# Redesigning a Nanobody Interface Against a BON Domain-Containing Protein

The target is a BON domain-containing protein.

Target sequence: MMTHESGKDPRSASRSKDREDLAQCIEGYIERRASGRIRDLHVVCSEDKIILQGRSRTYHAKQLAQEAALDLTDGHSLLANQIVVC

Starting nanobody, the first reference, numbered sequentially along the chain: QVQLVESGGGLVQVGGSLRLSCVVSGSRSFLLFMGWYRQAPGKRREMVADINLFDDIKYAGSVKGRFTISRDNAKKTSYLQMNNVKPEDTGVYYCRLFTLRDYWGQGTQVTVSS

The predicted pose of the binder on its target:
């Protein structure tokens, strides 16, 4: 088994910046996939959790946002879709 | 399982060029951030270059203008083109895939000789 342990750099402040950059990329991707139909879209990334926030007129757009976020995960991230349909 | 495999390292003369490759398997999230880092003996690992899914790119100041990061999404591969190499570029180069978790390759040695 070839396992690689090269993460000895303690970059906790840098990891907070990395999570912010990740959230912005996810927001951009969702905007493209949902054709801009999520108003006030905001993505929050924490250690193992991705939270989608915003408003949508349809459940279809909310589902597109969820599918877009799932395209970008590696199967280890919890996804909370808090987009409100109104 | 996510695996990152670097290749293309080796011996290169000062002023020369070398191209590193990193193939990603087992991940749907390779589209977010790909990066290259390096570690010289006795030093901390440092960022060299990264590229996000929109092709926004960042370089360390010490390599700007000499190194170019790119990617081929169809091949799930990131490249680091190293031109005009200097002795201080010697080290082990690691490929990184960043999601909420970090994935790292084994590293490939680059040695710059006169």
């Amino acid at each position: 088994m070839m396992t690689h342990e090269s993460g000895k750099d303690p970059r906790s402040a840098s990891r907070s910046k990395d999570r912010e950059d990740l959230a912005q990329c996810i927001e951009g991707y969702i905007e493209r996939r949902a054709s801009g139909r999520i108003r006030d879209l905001h993505v929050v990334c924490s250690e193992d959790k991705i939270i989608l926030q915003g408003r949508s007129r349809t459940y279809h757009a909310k589902q597109l946002a969820q599918e877009a976020a799932l395209d970008l995960t590696d199967g280890h991230s919890l996804l909370a879709n808090q987009i409100v349909v109104c | 399982q996510v695996q990152l495999v670097e290749s293309g390292g080796g011996l290169v003369q000062v002023g020369g060029s070398l191209r590193l490759s990193c193939v990603v398997s087992g991940s749907r999230s390779f589209l977010l951030f790909m990066g290259w880092y390096r570690q010289a003996p006795g030093k901390r690992r440092e960022m060299v270059a990264d590229i996000n899914l929109f092709d926004d790119i960042k370089y360390a100041g010490s390599v700007k203008g000499r190194f170019t990061i790119s990617r081929d999404n169809a091949k799930k591969t990131s490249y680091l083109q190293m031109n005009n190499v200097k002795p201080e570029d010697t080290g082990v180069y690691y490929c990184r895939l960043f999601t909420l978790r970090d994935y790292w390759g084994q590293g490939t040695q680059v040695t710059v000789s006169s």

Every structure here is a computed model, and each change in binding was likewise predicted, not measured.

**1.** The first round tests a single mutation, R101K, in the binder's CDR3 loop. In the reference, binder Arg101 forms a salt bridge with target Asp48 and lies against target His76. In simulations of the complex with the target, the R101K variant is predicted to bind about as favorably as the reference, which therefore stays as it was. The new Lys101 only grazes His76, and the model no longer shows the salt bridge. Lysine does keep the positive charge near an acidic part of the target, which may be why so little changes.

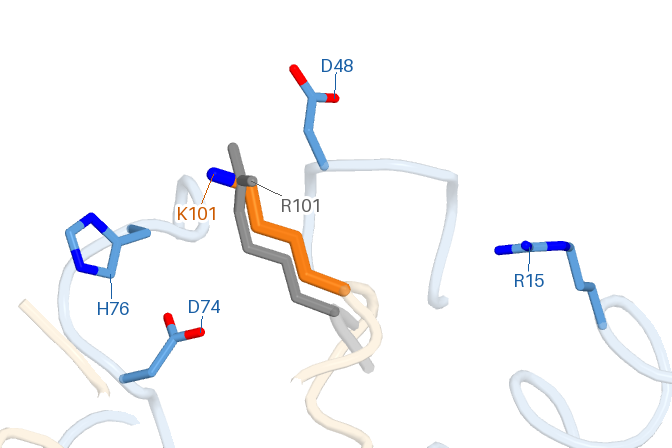
Mutation R101K, with the old side chain in gray, the new one in orange and target residues Arg15, Asp48, Asp74 and His76 in blue. Only one of the repeated predictions is pictured each time, with dashes for its possible hydrogen bonds; a bond that most other predictions lack is treated as absent in the text.

**2.** This round combines two mutations, L53R in CDR2 and L100R in CDR3. Binder Leu53 rests on target Leu72. Binder Leu100 is more deeply engaged, touching target Leu22, Cys45, Glu47, Asp48, Lys49 and Ile50. My guess is that L53R with L100R weakens predicted binding, and the reference is kept. Neither arginine can be placed reliably in the model, so no new contacts can be read. Both mutations put a charged side chain where a greasy one had been, a plausible cost at either site, but the pair cannot be divided into separate effects.

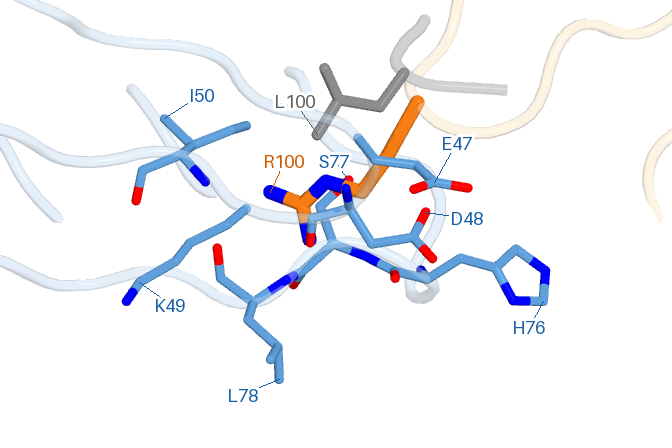
Mutation L100R, with the variant laid onto the earlier design's pose, near target residues Glu47, Asp48, Lys49, Ile50, His76, Ser77 and Leu78.

**3.** Two mutations are made together here: S27A in CDR1 and L100K in CDR3. Binder Ser27 has only a marginal contact with target Asp74, while Leu100 has the broad set of contacts described in the previous round. In terms of predicted binding, S27A with L100K is a large step backward from the reference, which does not change. The model again gives no dependable position for either new side chain. Lysine, like arginine, replaces a hydrophobic side chain with a charged one at position 100. That may be the costlier change, though S27A was not tested separately.

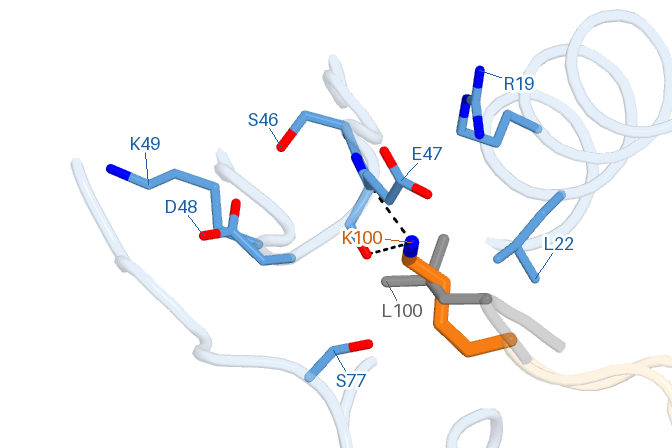
Mutation L100K, shown with target residues Arg19, Leu22, Ser46, Glu47, Asp48, Lys49 and Ser77.

**4.** The mutations are F30I in CDR1 and F98L in CDR3. Binder Phe30 makes no lasting contact with the target, whereas binder Phe98 lies against target Asp18, Arg19 and Leu22. For the F30I and F98L variant, the interface with the target is predicted to bind better, and both mutations are carried into the new reference. Ile30 now nestles against target Tyr29, Asp71 and Leu72, and its backbone hydrogen-bonds to the backbone of Asp71. Leu98 keeps only its contact with Asp18. Elsewhere, binder Ser27 and Ser29 gain hydrogen bonds to target Asp74, while Thr99 loses one, Asn52 leaves Cys25 and Leu53 leaves Leu72. The new hydrophobic contacts at position 30 may contribute to the gain, but the two mutations were never separated.

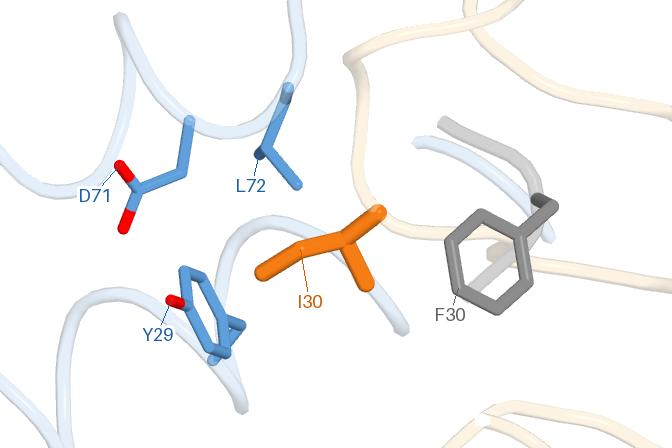
Mutation F30I, with the old binder laid onto the new pose, beside target residues Tyr29, Asp71 and Leu72.

**5.** One mutation is made, D102V, in CDR3. In the current reference, binder Asp102 sits close to target Asp18, so two negative charges face each other. Computed for D102V: tighter predicted binding to the target, and valine enters the reference. Val102 merely skims Asp18. The model also loses a hydrogen bond between the Ser29 side chain and target Asp74, together with two interactions of binder Arg101: a salt bridge with Asp48 and a hydrogen bond to the backbone of Glu47. Since contacts are lost overall, relief of the repulsion at Asp18 is the likeliest reason for the gain.

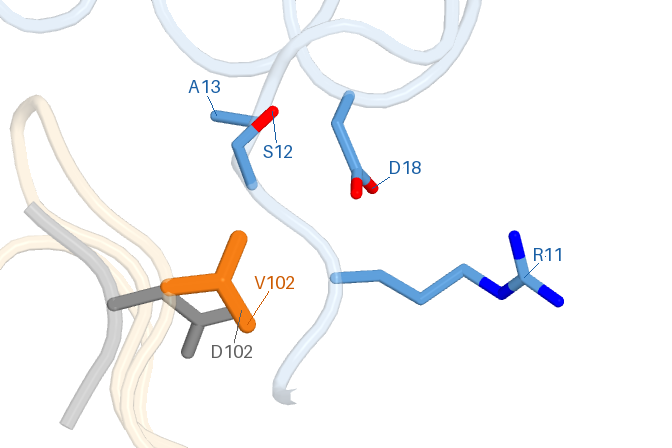
Mutation D102V, shown with target residues Arg11, Ser12, Ala13 and Asp18.

**6.** The mutation is L98Y, in CDR3. Binder Leu98 now touches target Asp18 and Leu22. In simulations of the complex with the target, the L98Y variant is predicted to bind far less favorably than the reference, so leucine stays. Tyr98 still lies against both residues and adds hydrogen bonds to the backbone of Asp18 and Arg19. The whole pose shifts, however: binder Ile30 loses Asp71, Leu32 loses Ile26 and Arg101 loses Glu47, although Ser29, Thr99 and Leu100 each pick up a contact. Tyrosine's greater bulk may be what the original pose cannot accommodate.

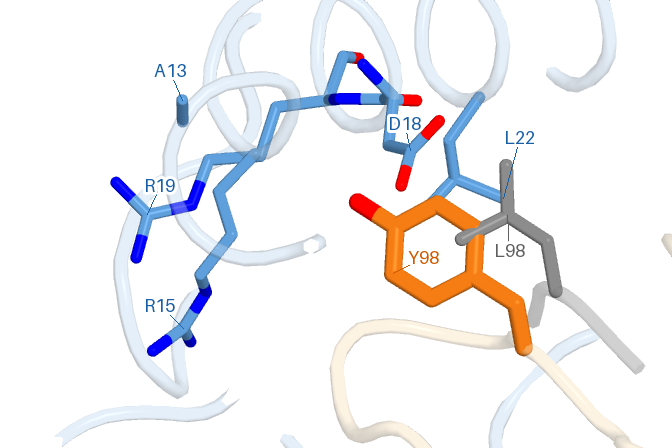
Mutation L98Y, shown with target residues Ala13, Arg15, Asp18, Arg19 and Leu22.

**7.** The mutation is R96V, also in CDR3. Binder Arg96 forms a salt bridge with target Asp18. My guess is that R96V severely weakens predicted binding, and arginine is retained. Val96 has no stable contact with the target. Nearby, binder Phe33 loses target Leu22, and Leu98 loses Asp18. Valine carries no charge and cannot replace the salt bridge, which probably accounts for much of the predicted loss.

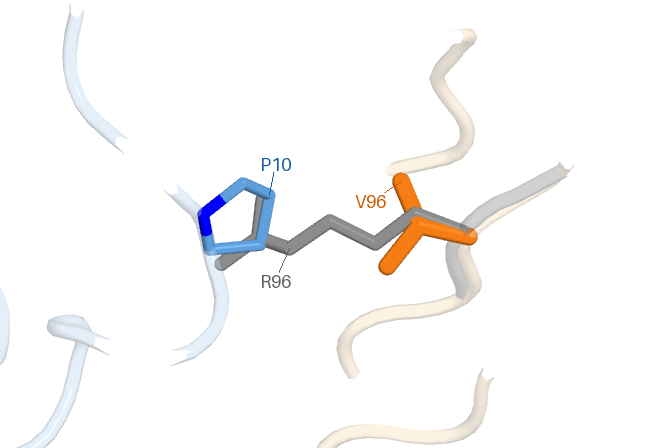
Mutation R96V, with the old binder laid onto the new pose, near target residue Pro10.

**8.** The mutation is F54L, in CDR2. Binder Phe54 covers target Cys25, Gly28, Tyr29 and Arg32. In terms of predicted binding, F54L is neither a clear gain nor a clear loss relative to the reference, which keeps phenylalanine. Leu54 holds on to Cys25, Gly28 and Tyr29 but gives up Arg32. Its neighbors trade places, with Asn52 gaining contact with Cys25 as Leu53 loses it. Leucine is smaller but still hydrophobic, which may be enough at this site.

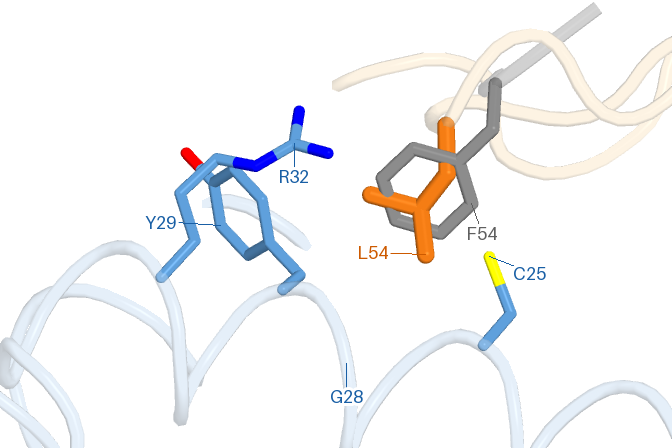
Mutation F54L, shown with target residues Cys25, Gly28, Tyr29 and Arg32.

**9.** Two CDR3 mutations are paired, L98N and L100F. Binder Leu98 touches target Asp18 and Leu22. Leu100 lies against Ile50, and its backbone hydrogen-bonds to target Arg19. For the L98N and L100F variant, the interface with the target is predicted to bind much worse, and the reference is unchanged. Asn98 keeps Asp18 but loses Leu22. Phe100 reaches widely, touching target Leu22, Ile26, Cys45, Ile50, Leu72, Thr73 and Ser77, while binder Ile30 loses Asp71 and Arg101 loses Glu47. Extra contact at position 100 evidently does not guarantee a better prediction. Polar asparagine is a poor match for Leu22, but the pair leaves the cause open.

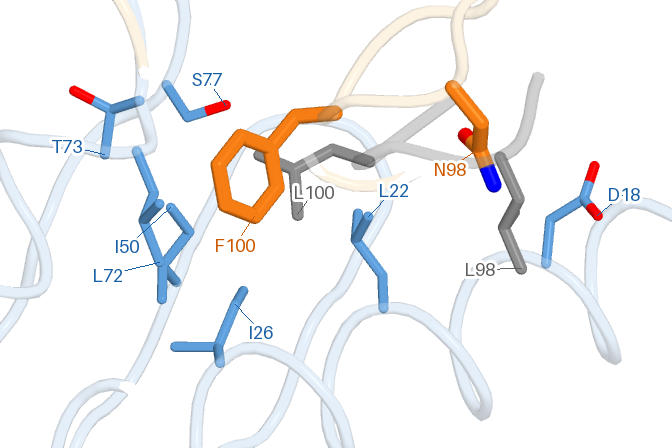
Mutations L98N and L100F, shown with target residues Asp18, Leu22, Ile26, Ile50, Leu72, Thr73 and Ser77.

**10.** The mutation is F54Y, in CDR2, where binder Phe54 covers target Cys25, Gly28, Tyr29 and Arg32. Computed for F54Y: far weaker predicted binding to the target, and phenylalanine stays in the reference. Tyr54 has no trustworthy position in the model, so the contacts cannot explain the result. Tyrosine differs from phenylalanine only by a polar hydroxyl group, which may suit this largely hydrophobic contact poorly.

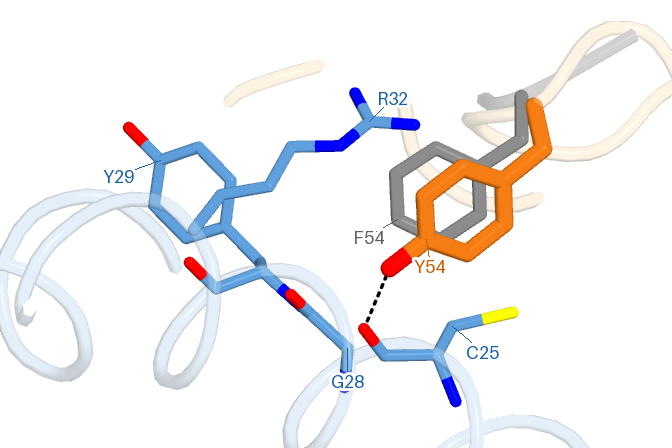
Mutation F54Y, shown with target residues Cys25, Gly28, Tyr29 and Arg32.

**11.** The mutations are I30Y in CDR1 and V102Y in CDR3. Binder Ile30 rests on target Asp71 and Leu72 and shares a backbone-to-backbone hydrogen bond with Asp71, while Val102 just brushes Asp18. In simulations of the complex with the target, the I30Y and V102Y variant is predicted to bind far less favorably than the reference, which stands. Tyr30 has no stable contact, whereas Tyr102 both hydrogen-bonds to Asp18 and lies against it. The pose shifts, costing binder Leu32 its contact with Ile26 and Arg101 its contact with Glu47, while Thr99 gains a hydrogen bond to Asp74. The lost contacts at position 30 are a plausible cause, but the shared change prevents a firm assignment.

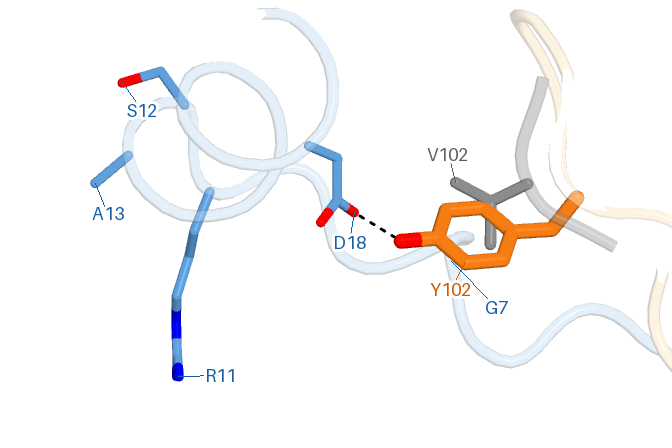
Mutation V102Y, shown with target residues Gly7, Arg11, Ser12, Ala13 and Asp18.

**12.** The mutations are N52D in CDR2 and L98F in CDR3. Binder Asn52 has a faint contact with target Cys25, and Leu98 touches Asp18 and Leu22. My guess is that N52D with L98F greatly weakens predicted binding, so neither is adopted. Neither new side chain is reliably placed, and the contacts offer no explanation. The added negative charge of Asp52 may be unwelcome near a target surface that includes Asp18 and Asp21, but the bulkier Phe98 could equally be responsible.

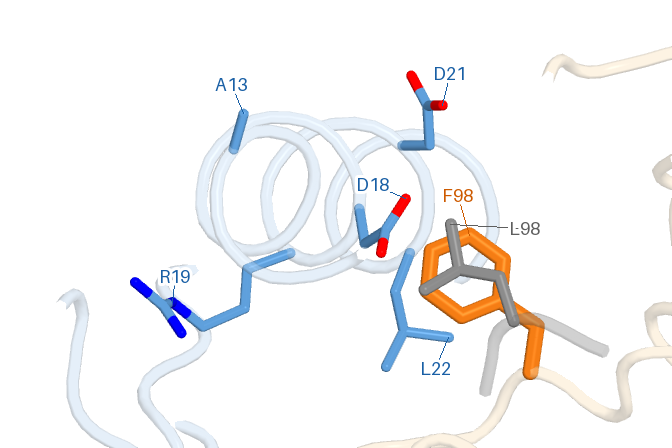
Mutation L98F, shown with target residues Ala13, Asp18, Arg19, Asp21 and Leu22.

**13.** The mutations are L32I in CDR1 and D56E in CDR2. Binder Leu32 sits among target Leu22, Cys25, Ile26 and Leu72, and Asp56 has no stable contact. In terms of predicted binding, L32I with D56E is an improvement over the reference, and both mutations are carried forward. Ile32 keeps the same four neighbors, and Glu56 still touches nothing consistently. The one new contact is between binder Asn52 and Cys25. That is too little to explain the improvement or to show which mutation matters.

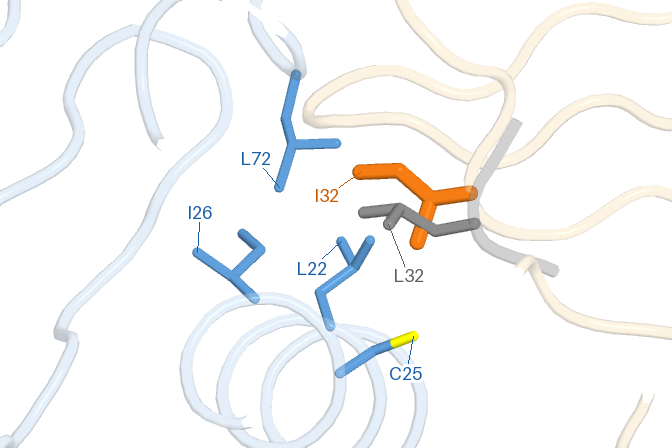
Mutation L32I, shown with target residues Leu22, Cys25, Ile26 and Leu72.

**14.** The mutations are I32F in CDR1 and F54S in CDR2. Binder Ile32 touches target Leu22, Cys25, Ile26 and Leu72, while Phe54 covers Cys25, Gly28, Tyr29 and Arg32. For the I32F and F54S variant, the interface with the target is predicted to bind much worse, and the reference is kept. Neither replacement has a dependable position. Serine is small and polar, so it would be expected to give up hydrophobic contact at position 54, while phenylalanine adds bulk at position 32. Either change could be to blame.

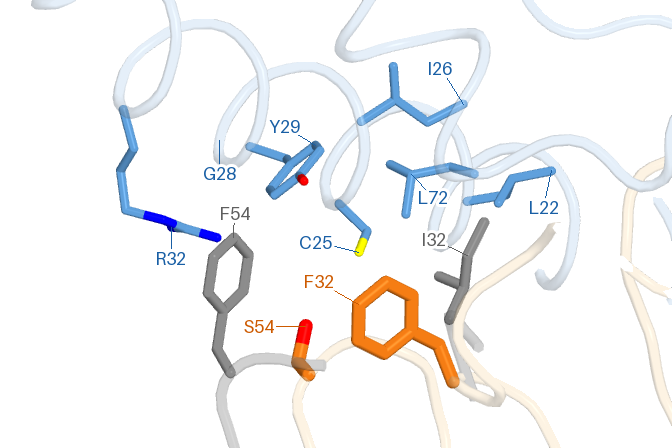
Mutations I32F and F54S, shown with target residues Leu22, Cys25, Ile26, Gly28, Tyr29, Arg32 and Leu72.

**15.** The mutation is L98K, in CDR3, where binder Leu98 touches target Asp18 and Leu22. Computed for L98K: far weaker predicted binding to the target, and leucine remains. Lys98 forms a salt bridge with Asp18 and lies against it, but no longer touches Leu22. Further away, binder Asn52 loses Cys25 and Phe54 loses Tyr29, while Arg28, Leu53 and Thr99 gain contacts. The new salt bridge apparently does not make up for the lost hydrophobic contact.

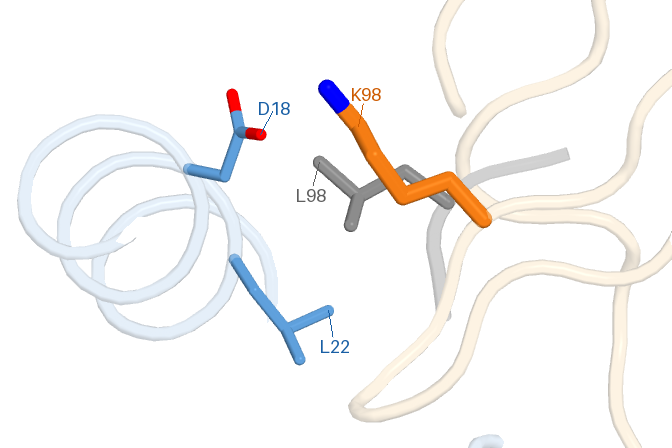
Mutation L98K, shown with target residues Asp18 and Leu22.

**16.** The mutations are I30L in CDR1 and F54Y in CDR2. Binder Ile30 rests on target Tyr29, Asp71 and Leu72 and keeps its backbone-to-backbone hydrogen bond with Asp71. Phe54 covers Cys25, Gly28, Tyr29 and Arg32. In simulations of the complex with the target, the I30L and F54Y variant is predicted to bind less favorably than the reference, which is left unchanged. Leu30 reproduces every contact of Ile30. Tyr54 gains hydrogen bonds to the backbone of Cys25 and Tyr29 but loses Gly28, while Asn52 loses Cys25 and Tyr103 loses its hydrogen bond to Asp74. Because F54Y was also predicted to be harmful alone, it is the likelier culprit, though I30L is not cleared.

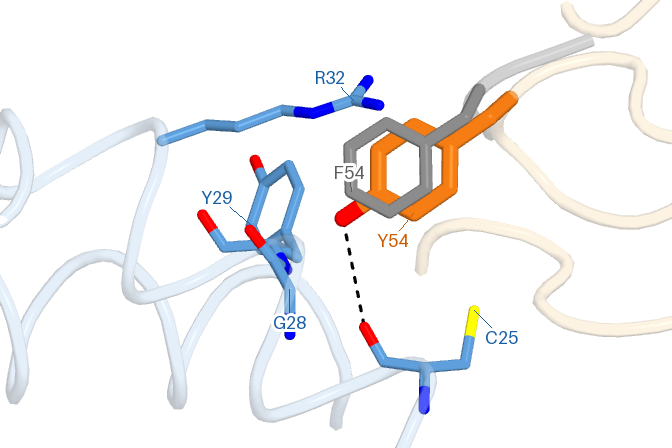
Mutation F54Y, shown with target residues Cys25, Gly28, Tyr29 and Arg32.

The best design overall is the reference from round 13, carrying F30I, L32I, D56E, F98L and D102V. Its binding is predicted to be far better than that of the starting nanobody.

Final design: QVQLVESGGGLVQVGGSLRLSCVVSGSRSILIFMGWYRQAPGKRREMVADINLFDEIKYAGSVKGRFTISRDNAKKTSYLQMNNVKPEDTGVYYCRLLTLRVYWGQGTQVTVSS

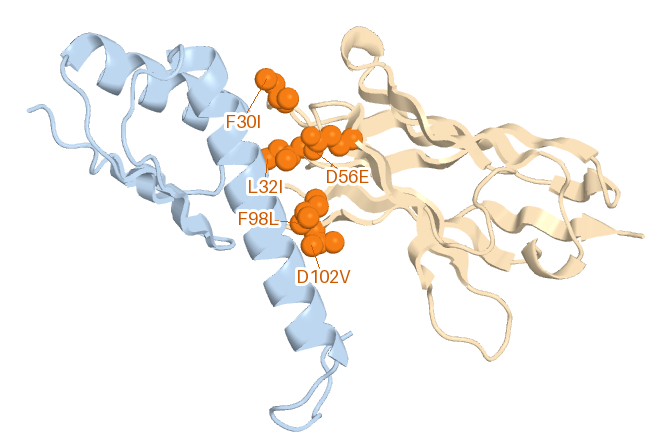
The whole final complex, with the target in pale blue, the binder in pale orange and the side chains that differ from the start as orange spheres.

What the predictions favor is a hydrophobic center with well-placed charges around it. Binder positions 30, 32, 54, 98 and 100 carry the greasy contacts, mainly with target Leu22, Cys25, Tyr29, Ile50 and Leu72. Position 98 favors leucine: tyrosine and lysine are each predicted to be much worse alone, and asparagine and phenylalanine fared badly in pairs. Position 54 accepts phenylalanine or leucine but not tyrosine, and serine is doubtful. Isoleucine is the best choice seen at positions 30 and 32, and leucine at 100, though the alternatives that lost there were always tested alongside another mutation. Among the charges, Arg96 should be kept for its salt bridge with target Asp18, while position 101 tolerates arginine or lysine near Asp48. A negative charge at position 102 is best avoided because it faces Asp18, and valine is the better choice there. The broader lesson is that a new hydrogen bond or salt bridge does not by itself make up for a disturbed hydrophobic fit.